Interviewer: The target is a putative transcriptional regulator from Nitrososphaerota, possibly just one domain of it: METEFEKEARTRNHVECQVDEIWSVLGKTWALLILKKLSESKSTRFNEIKKAIPMISNTVLSERLRDLEDNGLITKKIYAQVPIRVEYSITKHTQDLGKILRHLDKWVEQRKKPTKKR

The starting design is a 66-residue minibinder: SEEADDDDASLDIQIDYFRREAERSSSPRIKRKLRAIIRARRGGDRRRTIRALVFLFFSLIDDDDD

Backbone model:
């Protein structure tokens, strides 16, 4: 089933704006390293991410986590305990994106299978 | 200060991190993606470099050939 965003992109702008938005989010500084750290555990706390990327500022880390969450790439879970615990995890949507890119990679590779010449 | 994290120096730090991870792999697919990043970076094409880096990242975390 086609999403509402895909339908509107075909009628107003090209789909390139929505695709560019995903690349923009993933291409922001530290976004991929944050996702890498989150991929290594079922869940991760803010300070654990900070330790893995010590050069990131608290402000930038907060902004990247918000960007990733707003785009459905991670989830934030709050545990009502003392003290309150907040954990971040990658989503199934992120895992599905990886599978989509793997299929795209294979499709491109099939087009580049050796023909006899250049 | 936060905008300084978006410059080319920060991009190069991330490339170096993923390059070191990729060098531990014997996968020809991962080596090819690393070469694509290096080529795009040498050409000064930031958008292409980021796209290549995204593909490398997902190959490293979702590689089922191993």
């Amino acid at each position: 089933m086609e999403t509402e965003f895909e339908k509107e992109a075909r009628t107003r702008n090209h789909v390139e704006c929505q695709v560019d938005e995903i690349w923009s989010v993933l291409g922001k500084t530290w976004a991929l390293l944050i996702l890498k750290k989150l991929s290594e555990s079922k869940s991760t706390r803010f300070n654990e991410i900070k330790k893995a990327i010590p050069m990131i500022s608290n402000t930038v880390l907060s902004e990247r986590l918000r960007d990733l969450e707003d785009n459905g790439l991670i989830t934030k879970k709050i545990y009502a305990q003392v003290p309150i615990r907040v954990e971040y995890s990658i989503t199934k949507h992120t895992q599905d994106l990886g599978k989509i890119l793997r299929h795209l990679d294979k499709w491109v590779e099939q087009r580049k299978k050796p023909t006899k010449k250049r | 200060s936060e905008e300084a994290d978006d410059d080319d120096a920060s991009l190069d730090i991330q490339i170096d991190y993923f390059r070191r991870e990729a060098e531990r792999s014997s996968s020809p697919r991962i080596k090819r993606k690393l070469r694509a990043i290096i080529r795009a970076r040498r050409g000064g094409d930031r958008r292409r470099t980021i796209r290549a880096l995204v593909f490398l990242f997902f190959s490293l975390i979702d590689d089922d050939d191993d």

Where does it sit?

Designer: Binder helix 1 lies against target T29, W30 and L33. Helix 3 covers a hydrophobic patch including target W23, L26, L32 and L101, while helix 2 faces target D105 and E109. All structures and outcomes here are computed, not measured. Edits carry forward only when they improve on the running best.

Interviewer: The first round pairs E21L in helix 1 with D62Y in helix 3. The old residues graze target K36 and R102, respectively. Gain or loss?

Designer: Neither, as predicted. Leucine still grazes target K36, and tyrosine only brushes I90, Q95, G98 and R102, probably too lightly to matter.

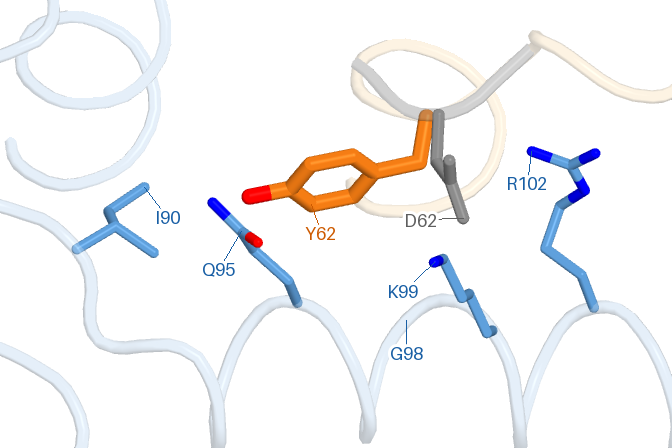
D62Y near target Q95, G98 and R102, with the old side chain gray, the new one orange and target residues blue. Throughout, dashed lines are the polar contacts of just the one model drawn; the text goes by what most predictions agree on, which may be fewer bonds.

Interviewer: Binder S10 rests on target T29, and F57 on target L32, L35 and K36. What do S10P and F57D do to binding?

Designer: Predicted binding becomes far weaker, with no reliable placement of the binder. Proline may disrupt helix 1, and aspartate may bury a charge against leucines; either could be responsible.

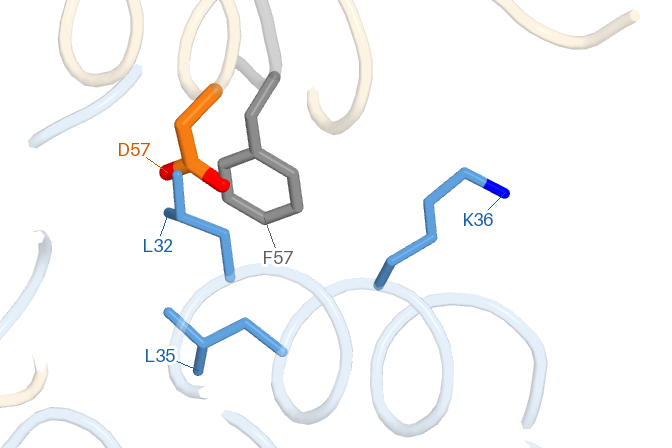
F57D beside target L32, L35 and K36.

Interviewer: Next come Q14F and D64S. Binder Q14 touches target T29, W30 and L33 and hydrogen-bonds to W30's backbone, while binder D64 has no steady partner. How does affinity change?

Designer: Predicted affinity falls sharply, and the pose becomes uncertain. Phenylalanine cannot supply glutamine's hydrogen bond, making it the likelier cause.

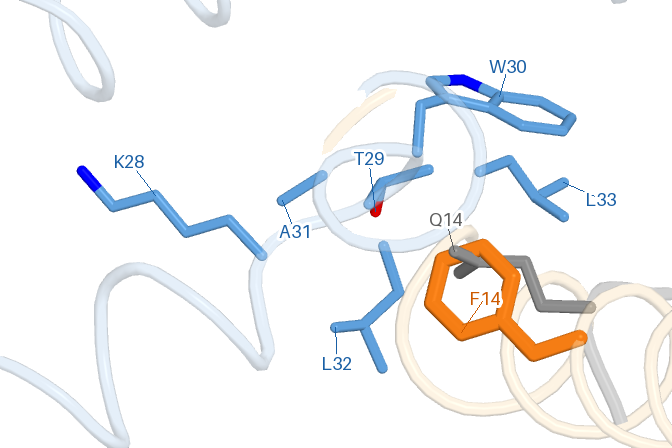
Q14F among target T29, W30 and L33.

Interviewer: Imagine F18L with R32Y. Binder F18 lies against target L32, L33 and K36, and binder R32 forms a salt bridge with target E109. How would affinity compare?

Designer: It is predicted to be lower. Leucine keeps both target leucines but loses K36, and tyrosine merely skims target K112. Reduced packing or the missing bridge could explain it.

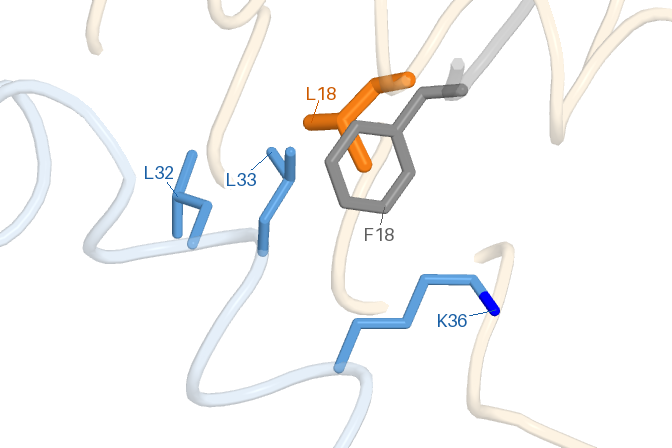
F18L beside target L32, L33 and K36.

Interviewer: Binder loop residue D6 hydrogen-bonds to target T29, and R32 has that bridge. Are D6N and R32L a gain or a loss?

Designer: Neither, in the prediction. Both new residues lack steady contacts, so those polar links look dispensable. That casts suspicion on F18L in the previous round.

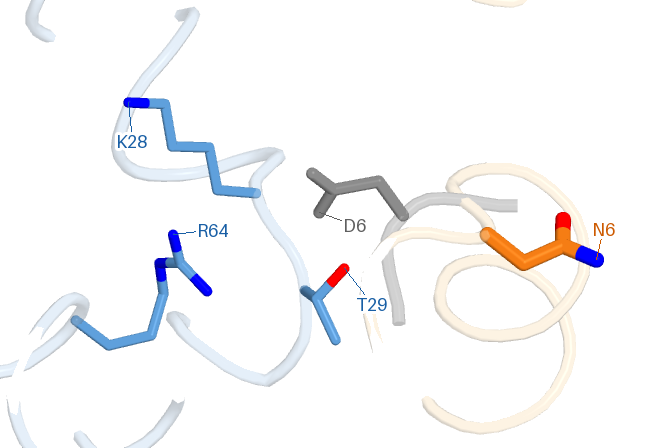
D6N near target K28, T29 and R64.

Interviewer: In helix 3, R51 leans on target W23, and F58 nestles among target T94, L97, G98 and L101. What follows from R51W and F58T?

Designer: Modelled binding weakens. Tryptophan retains target W23, but threonine reaches only G98 and L101, probably underfilling the space the ring occupied.

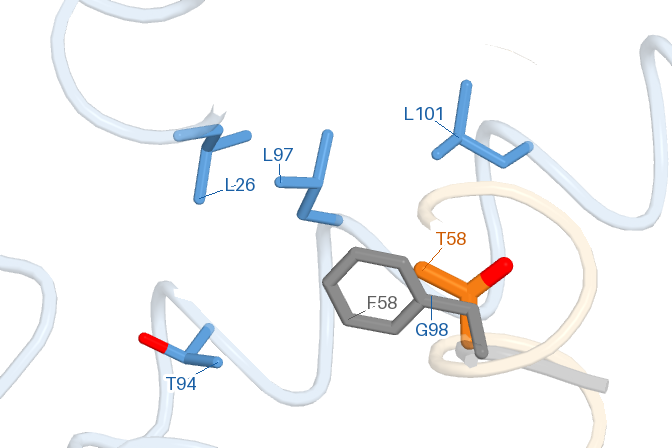
F58T among target T94, L97, G98 and L101.

Interviewer: Describe the effect of S59A and D62E. Binder S59 has no steady contact, and D62 just brushes target R102.

Designer: Predicted affinity rises, and this becomes the running best. Glutamate lies along target G98, K99 and R102, forming a salt bridge with R102, plausibly thanks to its extra reach. Alanine makes no steady contact but may stabilize helix 3. Binder Y17 also gains a hydrogen bond to target E40.

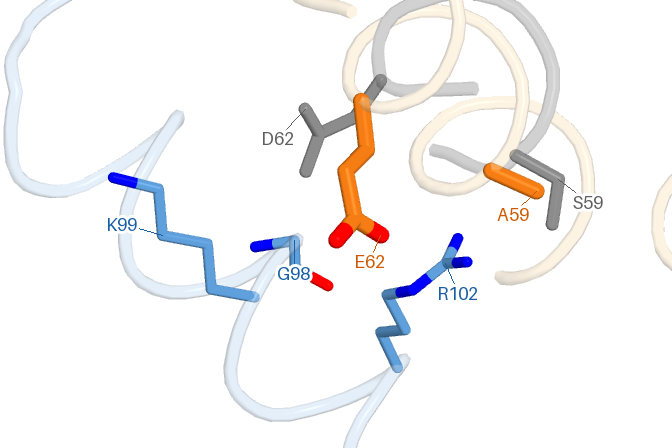
D62E and S59A, with target G98, K99 and R102.

Interviewer: Suppose we add I13F and F57S. Binder I13 touches target W30 and M55, and F57 covers target L32, L35 and K36. How does that compare?

Designer: Predicted affinity is comparable. Serine keeps only target L32, while phenylalanine adds L33 and binder I61 picks up target L35 and K36. These gains may offset the lost ring.

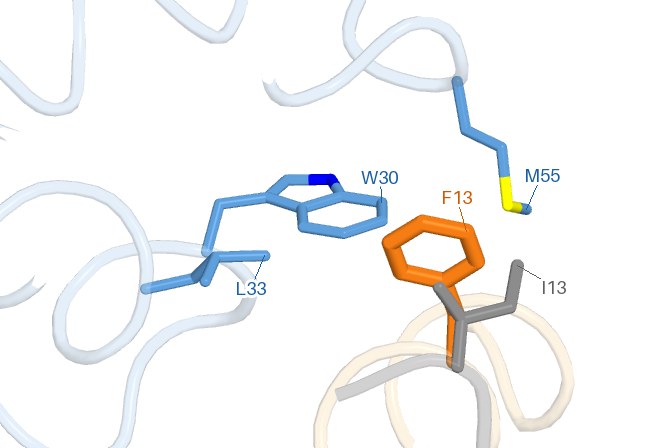
I13F beside target W30, L33 and M55.

Interviewer: Binder I50 sits on target G27, and F55 on target W23 and L101. Would I50N with F55V help or hurt?

Designer: Neither, by the prediction. Asparagine hardly reaches target G27 and valine loses steady contact, suggesting the old contacts contribute little here.

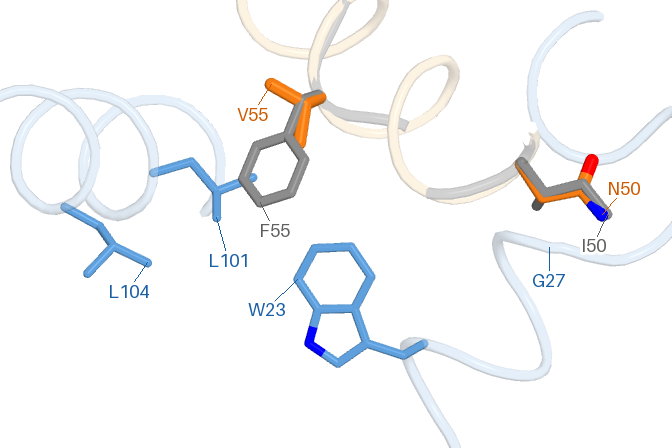
F55V and I50N, with target W23, G27 and L101.

Interviewer: What consequence do D6W and L53V have? Binder D6 hydrogen-bonds to target T29, and L53 meets target L32.

Designer: Computed binding is about unchanged. Valine keeps target L32. Tryptophan spreads over target G27, K28, T29 and L32 and adds backbone hydrogen bonds. The contacts don't explain why this brings no gain.

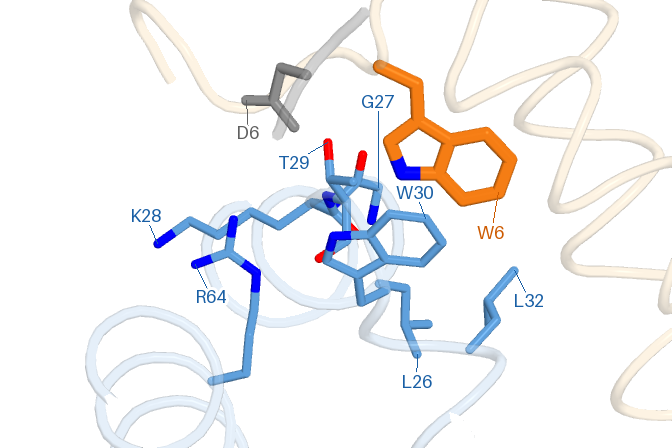
D6W near target G27, K28, T29 and L32.

Interviewer: Binder S10 now touches target W30, and F55 still meets target W23 and L101. How does affinity respond to S10A and F55Y?

Designer: Predicted affinity rises, giving a new running best. Both positions keep their partners. Binder D7 gains a hydrogen bond to target T29, and binder Q14 switches its bond from the backbone of target W30 to that of L33. Alanine may steady helix 1, but neither edit is isolated.

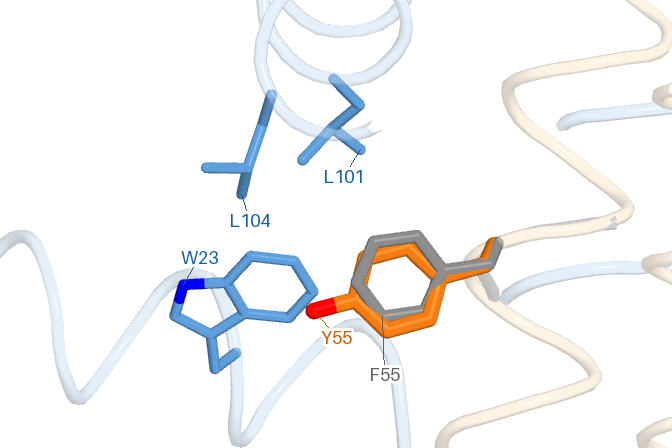
F55Y beside target W23, L101 and L104.

Interviewer: Picture E3Y with I61L. Binder E3 has no steady partner, and I61 skims target K36, S39 and T94. How would that compare?

Designer: Expected affinity is roughly the same. Tyrosine stays unengaged, and leucine settles against target T94 and Q95, polar neighbors that may offer it little.

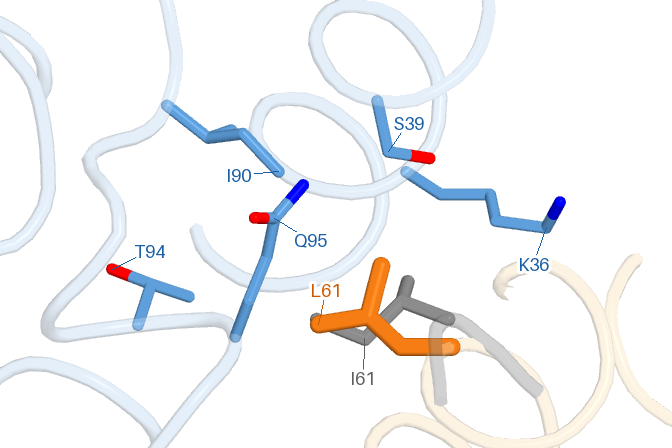
I61L near target K36, S39, T94 and Q95.

Interviewer: Binder F18 covers target L32, L33 and K36, and R32 pairs with target E109. Are F18V and R32E a gain or a loss?

Designer: A large predicted loss. Neither new residue holds a contact. Since R32L was tolerated, shrinking F18 is the likelier cause, though glutamate might also be repelled by target E109.

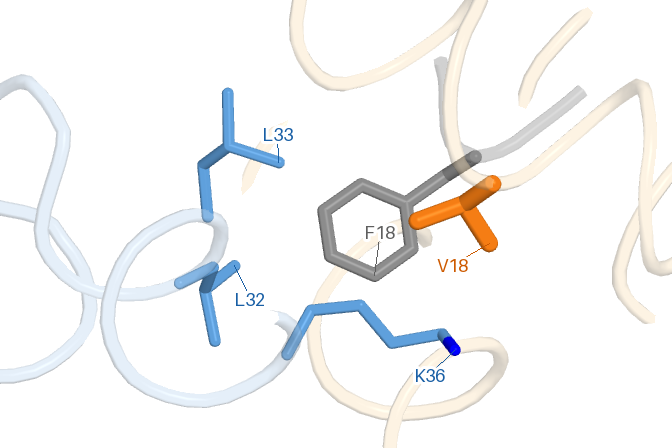
F18V with target L32, L33 and K36.

Interviewer: What happens with L53F and D65P? Binder L53 touches target L32, and D65, in the tail, grazes target Q95.

Designer: Predicted binding weakens. Phenylalanine still meets target L32, proline has no steady partner, and binder Y17 loses its packing against target K36. The bulkier ring may shift the fit, though proline could contribute.

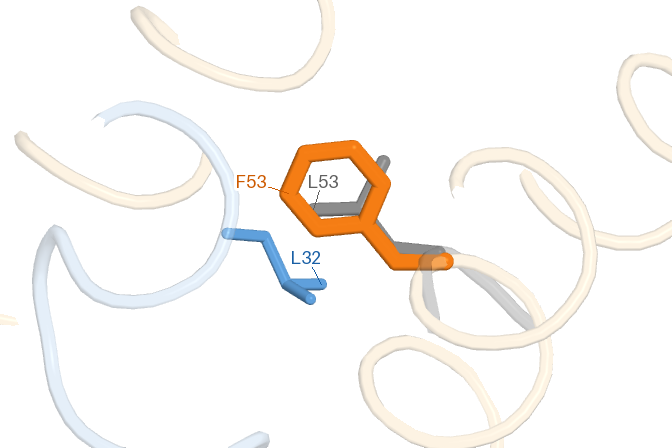
L53F beside target L32.

Interviewer: Binder Y55 contacts target W23 and L101, while E62 lies along target K99 and bridges to R102. Describe the effect of Y55I and E62W.

Designer: Predicted affinity falls. Isoleucine loses contact, and tryptophan turns toward target S39, I90, T94 and Q95. Giving up the old partners at either position could account for it.

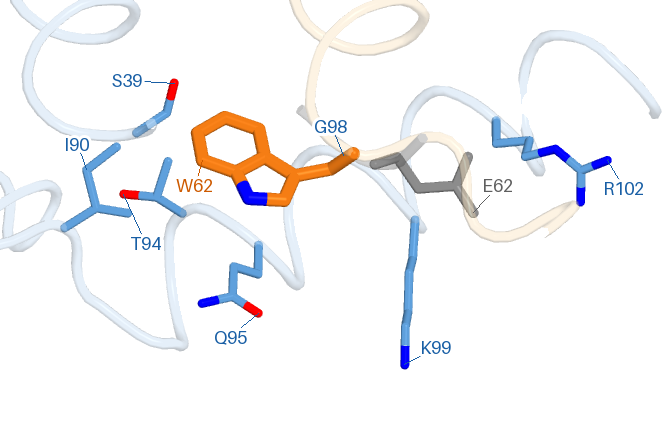
E62W among target S39, T94, Q95, K99 and R102.

Interviewer: Imagine E62L at that same spot, together with V54I, where valine touches target W23, L26 and L32. How does affinity compare?

Designer: It is predicted to be similar. Isoleucine keeps the same partners, and leucine lies against target K99 and R102 without a salt bridge. Packing along those side chains may therefore matter as much as charge.

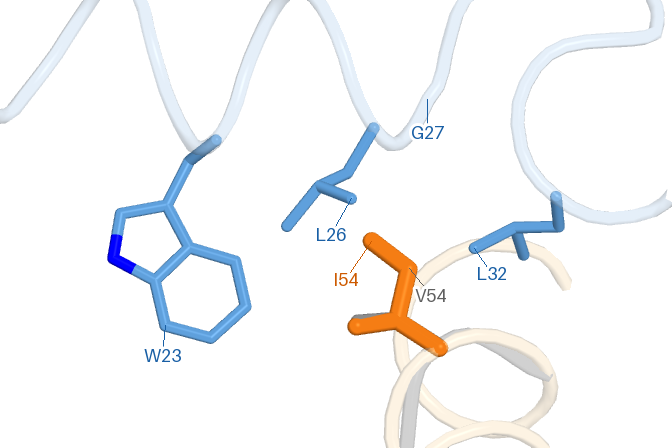
V54I among target W23, L26 and L32.

Interviewer: Binder E21 bridges to target K36 but sits near the like-charged E40, and binder L53 meets target L32. Gain or loss for E21A and L53G?

Designer: A predicted loss. Alanine drops the bridge, glycine scarcely reaches target L32, and binder F18 loses target L33. Glycine may also loosen helix 3, but the two effects can't be separated.

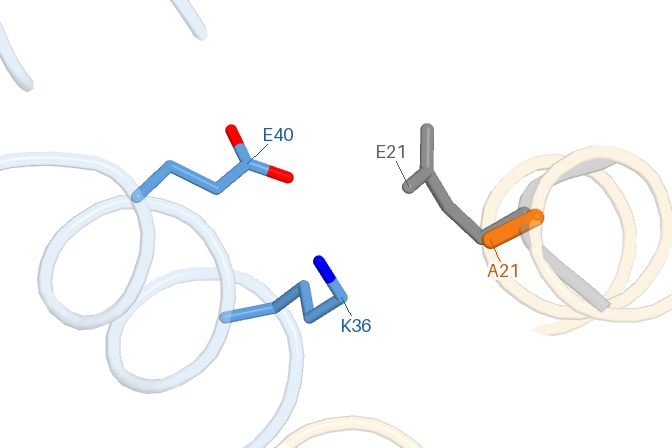
E21A near target K36 and E40.

Interviewer: Binder Q14 touches target W30 and L33, bonding to L33's backbone. Binder Y17 covers target L33, K36 and K37, with hydrogen bonds to K37 and E40. What do Q14W and Y17Q do?

Designer: Modelled binding becomes far weaker. Tryptophan spreads across target K28, T29, W30, L32 and L33 without the hydrogen bond, and glutamine only brushes L33 and K36. Binder I13, F18 and L53 also lose packing, so the bulky ring may be wedging the interface open.

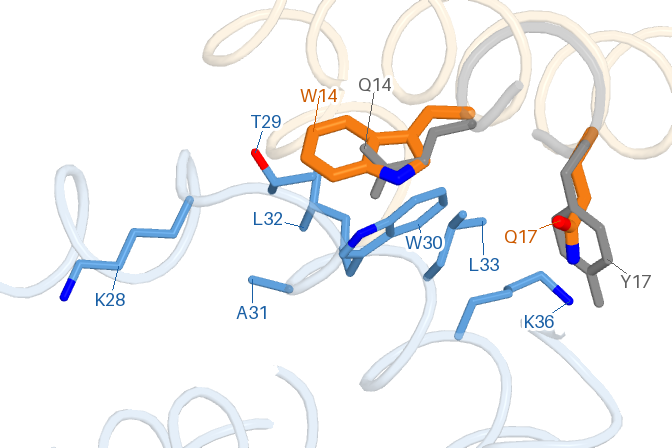
Q14W and Y17Q, with target W30, L32, L33 and K36.

Interviewer: Which design is best overall?

Designer: The one carrying S10A, F55Y, S59A and D62E. It is predicted to bind far better than the start, with a confidently modelled interface: SEEADDDDAALDIQIDYFRREAERSSSPRIKRKLRAIIRARRGGDRRRTIRALVYLFFALIEDDDD

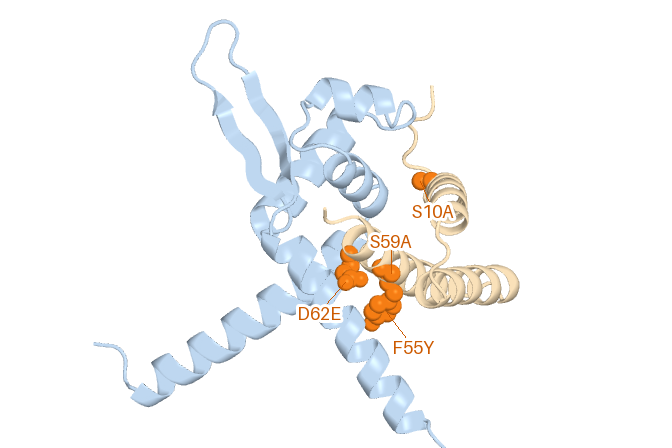
The whole final complex, target pale blue and binder pale orange, with side chains that differ from the start as orange spheres.

Interviewer: So what does this target want from a binder?

Designer: Because the edits came in pairs, single-position lessons are inferences. On helix 1, the predictions favor a hydrogen-bonding glutamine at 14 and aromatic rings at 17 and 18, gathered around target L33. On helix 3, they favor medium aliphatic side chains at 53 and 54 against target L32, phenylalanine at 58 beside target L97 and L101, and glutamate or leucine at 62 along target K99 and R102. Alanines at 10 and 59 and tyrosine at 55 accompany the gains.

They disfavor shrinking binder 18 or 58, large rings at 14, glycine or phenylalanine at 53, isoleucine at 55 with tryptophan at 62, and proline at 10 with aspartate at 57. Extra contacts alone, as at binder 6 or 61, bring no predicted benefit.